# Fitting a minibinder around a flavodoxin phenylalanine

A phenylalanine on a helix of Acuticoccus flavodoxin sat at the center of this binding site. A 71-residue minibinder surrounded it with side chains from two helices, while the binder's long connecting loop reached across to neighboring target loops. All structures here were modeled, so read every effect on binding as a prediction rather than a measurement.

Target sequence: MRNLLVVYFSETGHTARAARDVALRLGGDLDRIVPLMPQKSSPLAKAFAALMGREELVHNPARNPSEYAVVVIASPVWAGRLPPPVRGYLGKVKGRLGAVAFLVTCGGGGTRAAFRCMRDAAGRPPIAQVTITDADRRSGMDAGKLATFADMLREERAAA

Starting binder: SLEEERRQLDRQFEEMVERIRRIQSGEPDEDFGGPNPNPGVDFAQATDEDFEELRRLHEEFARERLREAQQ

Backbone model:
């Protein structure tokens, strides 16, 4: 039984970097969400799809999430919602997740709706969550926020 | 019903447009992730052409959903 899996979707590398940071801090495994049929879409079409709650088909996970005590779902926020591939992943693995935690990256604004989407799609409340904004990355505050997030996950695993 | 489902989809679309226009007017929106949301769309700078494209996307989406519901 493994302790931690970080599953992530990333187009610009920002989410991948945050996911890698958390995995390194906690000695966890990484798994990338890969769309099954990648298609060119304009940024506006992507935002529309996220807002309407679409799911995209994704490749089978490289790591089985049921083998992990904690699964972190790391995702960018698209138009206040989830990217369709993240919804596709969560739909594919629903019912096979133990404890979950959420890591989101965004340009800056509110993430309340995105976290609601993640909770609904995962089917369980998170044991911890964190938001990393563009400003956090520019100022270096992201490192401290990710460290705090990792500490929260350590404490939750110890209390279990 | 199909008619009720279409009306629901249309209402969701109109709410989305209303939220985007509020971003353009400078009002804060805690649910959209701010004026520069990923995937690189700047709703504060959305043009009439962008709104026409959103309407086209909505029409295609609605037709697809209703077609699937009939099968």
């Amino acid at each position: 039984m493994r302790n931690l899996l970080v599953v992530y979707f990333s187009e610009t590398g920002h989410t991948a970097r945050a996911a890698r940071d958390v995995a390194l801090r906690l000695g966890g495994d990484l798994d990338r969400i890969v769309p099954l049929m990648p298609q060119k879409s304009s940024p506006l079409a992507k935002a529309f799809a996220a807002l309407m709650g679409r799911e995209e088909l994704v490749h089978n996970p490289a790591r089985n999430p049921s083998e992990y005590a904690v699964v972190v779902i790391a995702s960018p926020v698209w138009a206040g919602r989830l990217p369709p591939p993240v919804r596709g992943y969560l739909g594919k693995v629903k019912g096979r997740l133990g404890a979950v935690a959420f890591l989101v990256t965004c340009g800056g604004g509110g993430t309340r709706a995105a976290f609601r989407c993640m909770r609904d799609a995962a089917g369980r409340p998170p044991i911890a969550q964190v938001t990393i904004t563009d400003a956090d990355r520019r100022s270096g505050m992201d490192a401290g926020k990710l460290a705090t997030f990792a500490d929260m996950l350590r404490e939750e695993r110890a209390a279990a | 019903s199909l008619e009720e489902e279409r009306r629901q989809l249309d209402r969701q679309f109109e709410e989305m447009v209303e939220r985007i226009r509020r971003i353009q007017s400078g009002e804060p929106d805690e649910d959209f992730g701010g004026p520069n949301p990923n995937p690189g769309v700047d709703f504060a700078q959305a043009t009439d052409e962008d709104f026409e494209e959103l309407r086209r996307l909505h029409e295609e989406f609605a037709r697809e959903r209703l077609r699937e519901a009939q099968q």

That phenylalanine was the target's Phe48, and nearby Leu44, Leu51 and Met52 extended it into a hydrophobic patch. Each round made one binder mutation in the parent, the best design up to that point.

## Round 1: F32M

The binder's loop residue Phe32 rested against target Leu51. With methionine there, the design came out far behind in the prediction. Met32 still reached Leu51, so the contact alone explained little; a flexible chain may have supported the loop less well than a rigid ring.

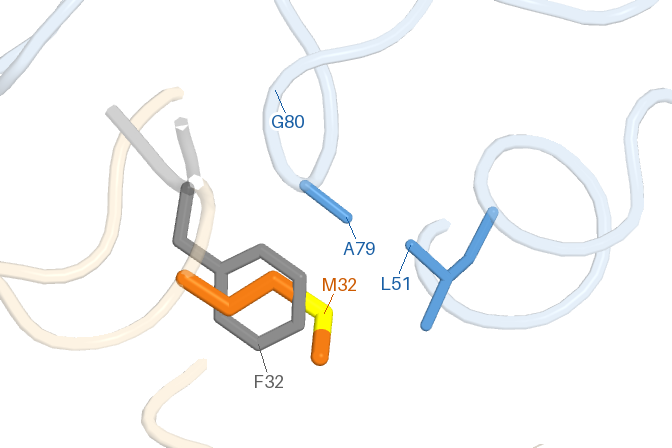
F32M beside target Leu51, Ala79 and Gly80, with the old side chain gray, the new one orange and target residues blue. The close-ups each come from a single predicted structure, whose polar contacts are dashed; the discussion ignores those that don't recur across predictions.

## Round 2: H58I

Isoleucine replaced His58, which met target Phe48 from the binder's second helix. This variant fell far behind the parent. No reliable bound arrangement emerged, leaving no contacts from which to read a cause.

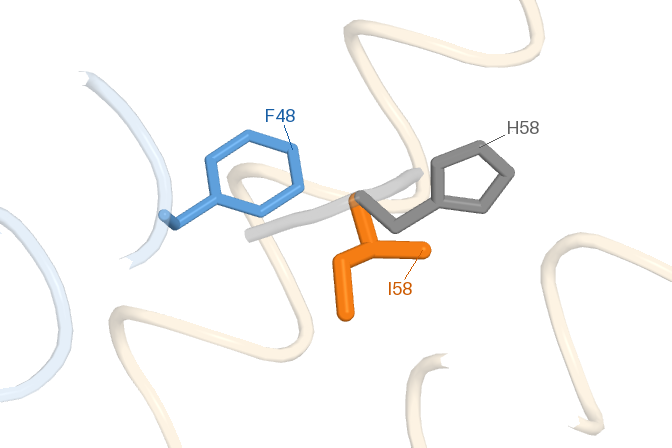
H58I with target Phe48.

## Round 3: E30R

Binder Glu30 formed a salt bridge with target Arg112 and a backbone hydrogen bond with Gly110. The prediction put the arginine version behind. Arg30 found no lasting partner and the binder shifted, plausibly because reversing the charge removed the attraction to Arg112.

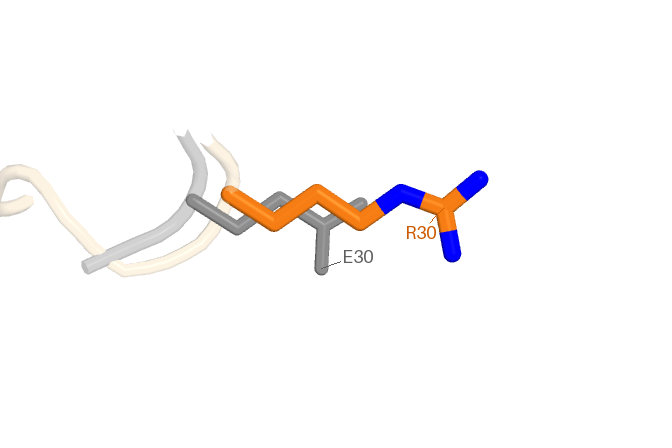
E30R, with the old binder laid onto the new pose and no target residue near enough to draw.

## Round 4: V41M

Val41, in the binder's loop, touched target Pro43 and Leu44. Methionine came out behind. It kept Pro43 but traded Leu44 for Ala47 and Trp78, while binder Asn38 lost its backbone hydrogen bond to target Ala79. The longer chain may have unsettled the loop.

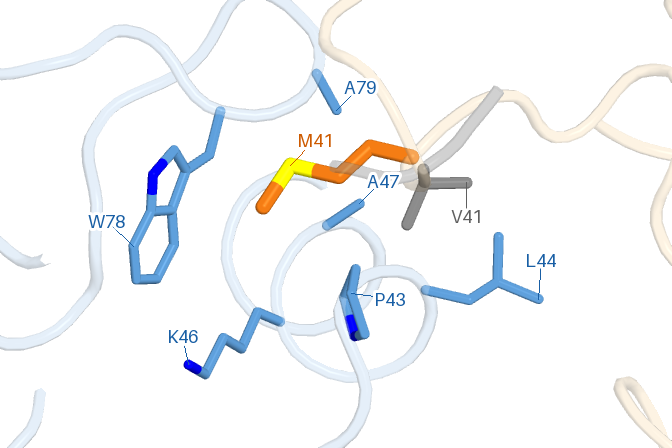
V41M among target Pro43, Leu44, Lys46, Ala47, Trp78 and Ala79.

## Round 5: L57I

Binder Leu57 lay against target Ala45 and Phe48. Swapping it for its isomer left the design behind in the prediction. Ile57 held only Ala45, and neighboring His58 also lost Phe48. Branching closer to the backbone probably made that ring harder to reach.

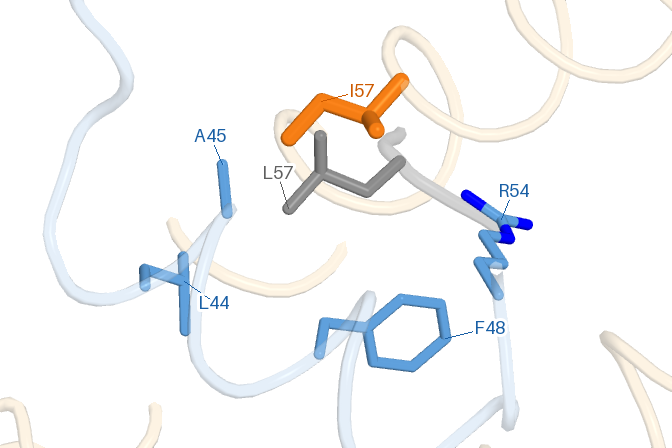
L57I near target Leu44, Ala45, Phe48 and Arg54.

## Round 6: F61I

Further along the binder's second helix, Phe61 contacted target Phe48, Met52 and Arg54. Isoleucine here finished behind the parent. It retained Met52 and Arg54 but missed Phe48, suggesting that a short, branched side chain could not span the same surface.

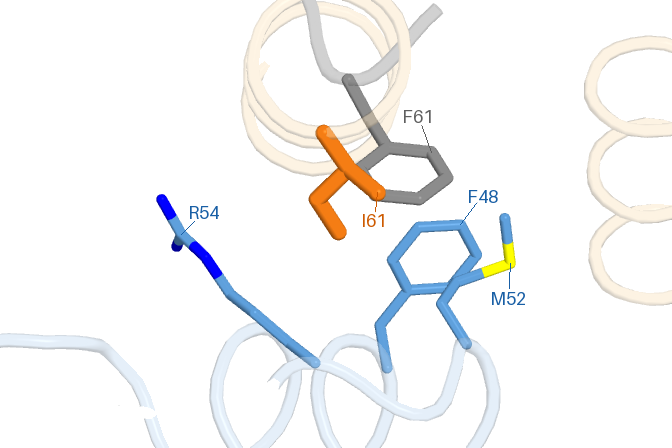
F61I with target Phe48, Met52 and Arg54.

## Round 7: F61M

Next, methionine took Phe61's place against target Phe48, Met52 and Arg54. It too came out behind. Met61 reached Ala49, Met52 and Arg54, but again not Phe48. A flat ring seemed to matter more here than hydrophobicity alone.

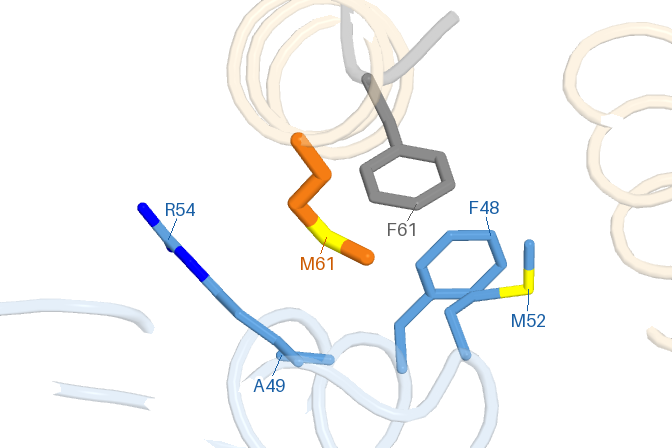
F61M with target Phe48, Ala49, Met52 and Arg54.

## Round 8: G33E

The backbone of binder Gly33 hydrogen-bonded to that of target Gly109. Introducing glutamate dropped the design far behind in the prediction. The binder moved, and Glu33 only grazed Gly109 and Gly110. Glycine allows close approaches and unusual backbone angles, either of which this loop may have needed.

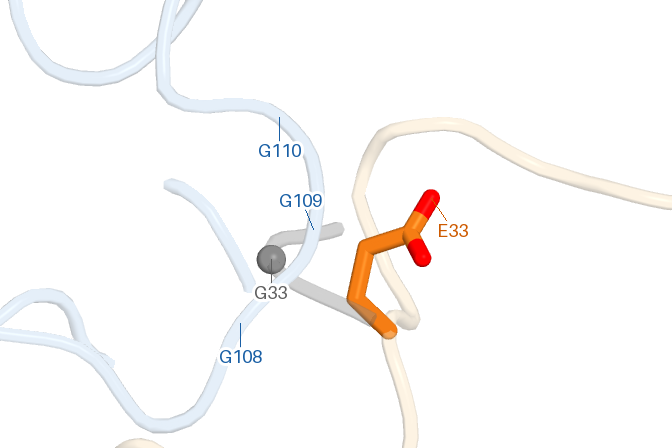
G33E beside target Gly108, Gly109 and Gly110.

## Round 9: E64A

Binder Glu64 paired its negative charge with target Arg54. Trimmed to alanine, it came out behind. Ala64 made no consistent contact and the binder settled differently, so the salt bridge probably helped position the second helix.

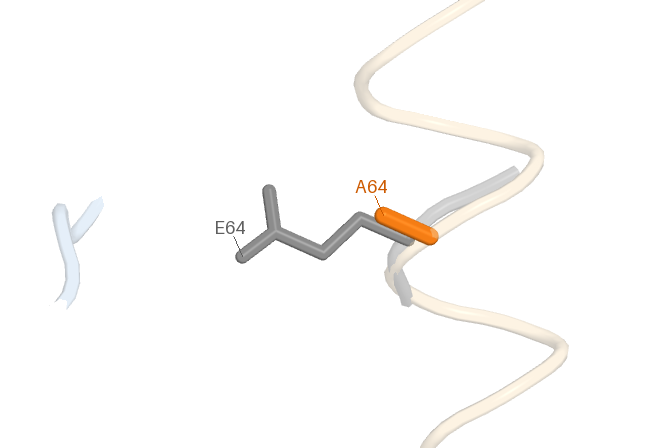
E64A, with the old binder overlaid on the new pose and no target residue close enough to show.

## Round 10: M16L

From the binder's first helix, Met16 reached target Phe48 and Leu51. Leucine landed far behind in the prediction. It kept only Leu51, the pose changed, and binder Phe13 lost Phe48 as well. Methionine's longer, unbranched chain apparently fitted this space better.

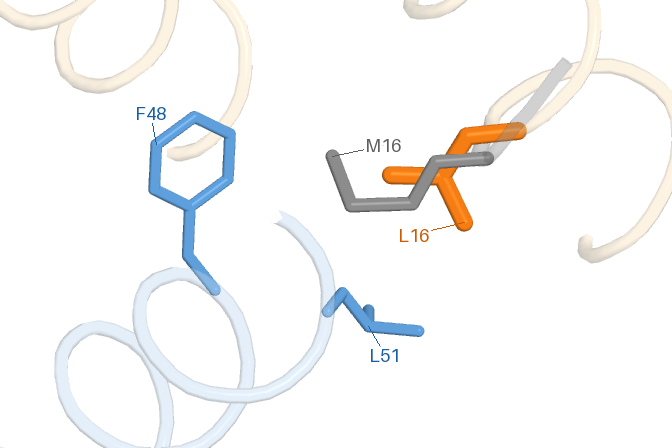
M16L with target Phe48 and Leu51.

## Round 11: F61H

The parent was still the starting design when histidine replaced Phe61 against target Phe48, Met52 and Arg54. This mutation came out ahead in the prediction and was carried forward. His61 preserved those contacts and added a hydrogen bond to Arg54. Unlike isoleucine or methionine, it offered a flat ring with polar atoms, which likely suited a spot between an aromatic ring and an arginine.

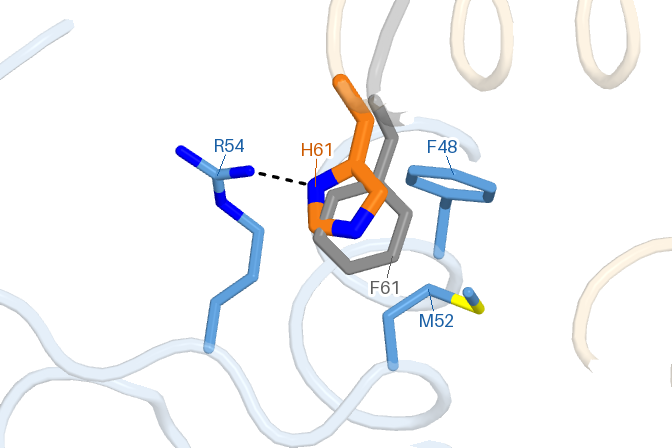
F61H with target Phe48, Met52 and Arg54.

## Round 12: D31A

In the new parent, binder Asp31 made a backbone hydrogen bond to target Arg81 and a salt bridge with Arg116. Alanine put the design far behind. The hydrogen bond survived but the salt bridge vanished, pointing to the missing carboxylate as the likely cost.

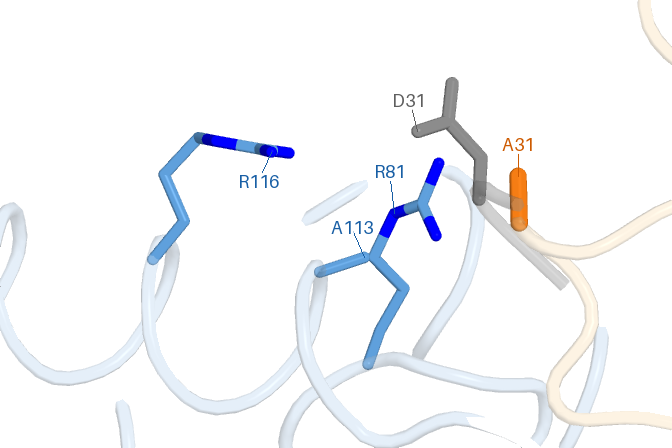
D31A near target Arg81, Ala113 and Arg116.

## Round 13: N38L

Binder Asn38 met the target through a backbone hydrogen bond to Ala79. With leucine, the design came out ahead in the prediction and became the parent. Leu38 nestled against target Lys46, Ala47 and Trp78. Binder Pro37 took over the bond to Ala79, while Pro39 gave up target Pro43, Lys46 and Ala47. The loop seemingly rearranged to gain hydrophobic packing without sacrificing its backbone anchor.

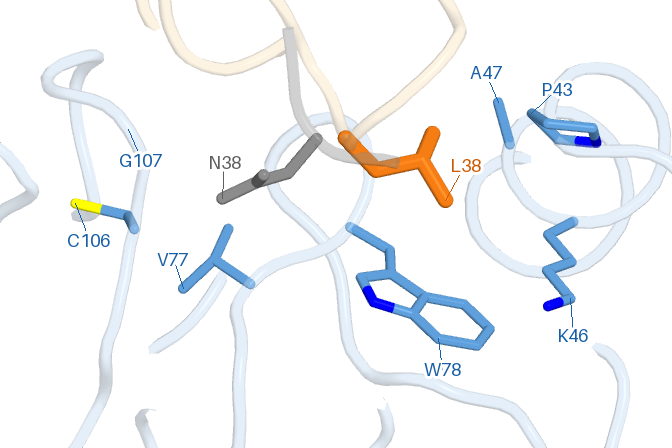
N38L among target Pro43, Lys46, Ala47, Val77, Trp78, Cys106 and Gly107.

## Round 14: G40F

Binder Gly40 only brushed target Pro43. The phenylalanine variant came out far behind. Its ring pressed on Pro43 and Trp78, but binder Pro37 lost both its hydrogen bond and its packing with target Ala79. The added bulk probably cost the loop more than it contributed.

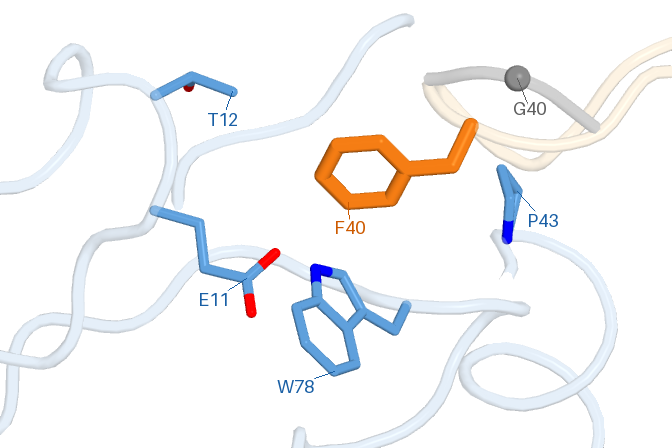
G40F near target Glu11, Thr12, Pro43 and Trp78.

## Round 15: F13L

Phe13, on the binder's first helix, leaned on target Phe48. Leucine finished about level with the parent, which was retained. Leu13 merely skimmed target Met52, but binder Met16 gained contact with that residue, perhaps offsetting the loss.

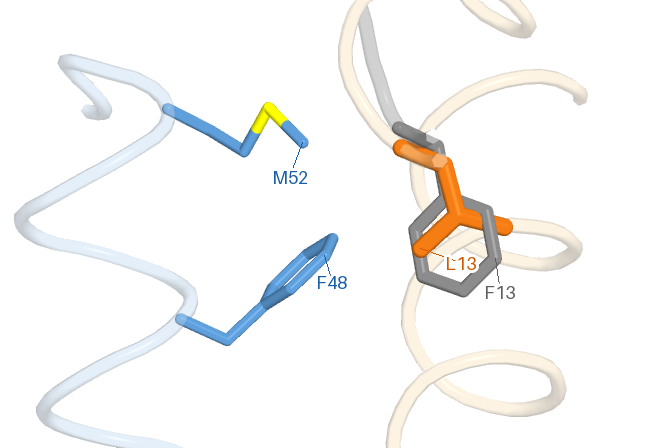
F13L with target Phe48 and Met52.

## Round 16: E30R

Arginine was tried again at binder Glu30, which now simply lay against target Gly110. The prediction was essentially a tie, and the parent stayed. Arg30 hardly reached Gly110, while binder Asp31 gained a salt bridge with target Arg81. Unlike in round 3, Glu30 had no salt bridge to lose, which may explain why the same mutation was now tolerated.

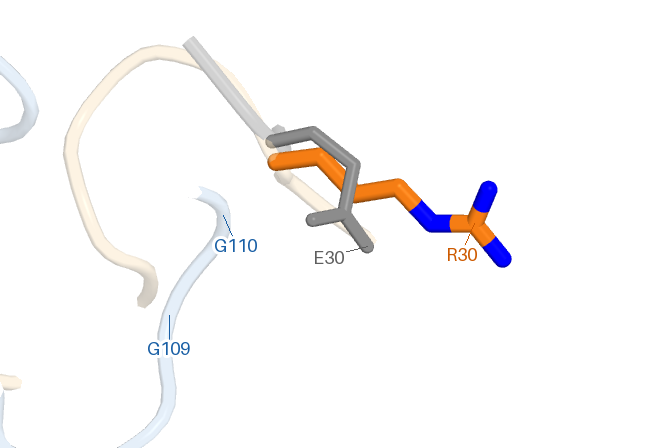
E30R beside target Gly109 and Gly110.

## F61H+N38L

The best design overall carried F61H+N38L. It came out far ahead of the start in the prediction, with a confidently modeled interface.

Final binder: SLEEERRQLDRQFEEMVERIRRIQSGEPDEDFGGPNPLPGVDFAQATDEDFEELRRLHEEHARERLREAQQ

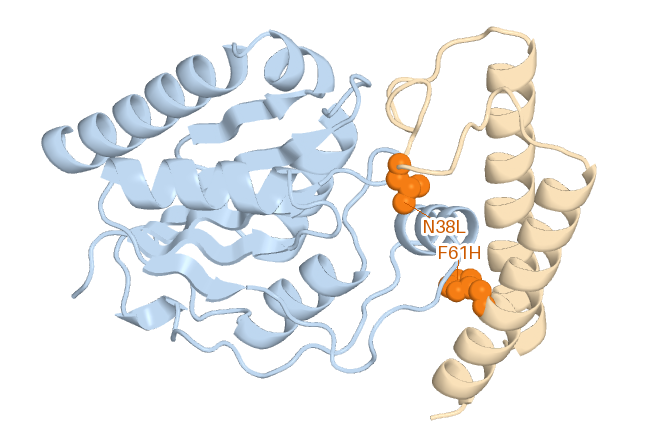
The whole final complex, with the target pale blue, the binder pale orange and the side chains changed by F61H+N38L as orange spheres.

## What this flavodoxin wants from a binder

The predictions favored a closely fitted shell around target Phe48, built from binder Met16, Leu54, Leu57, His58 and His61. Shape appeared crucial: leucine at 16 and isoleucine at 57 or 58 were disfavored, although Phe13 could give way to leucine. Position 61 did best with a ring that could also hydrogen-bond to target Arg54, with acidic Glu64 nearby to pair with the same arginine.

In the binder's loop, the predictions favored leucine at 38 against target Trp78, a backbone hydrogen bond to target Ala79, an aromatic ring at 32 and a compact valine at 41. Aspartate was preferred over alanine at 31, though its salt bridge was absent from the final model.

The changes to avoid, by these predictions, were large side chains at binder Gly33 or Gly40 and the removal of acids engaged with target arginines. Even a seemingly conservative hydrophobic swap could be costly when it pulled the binder away from Phe48.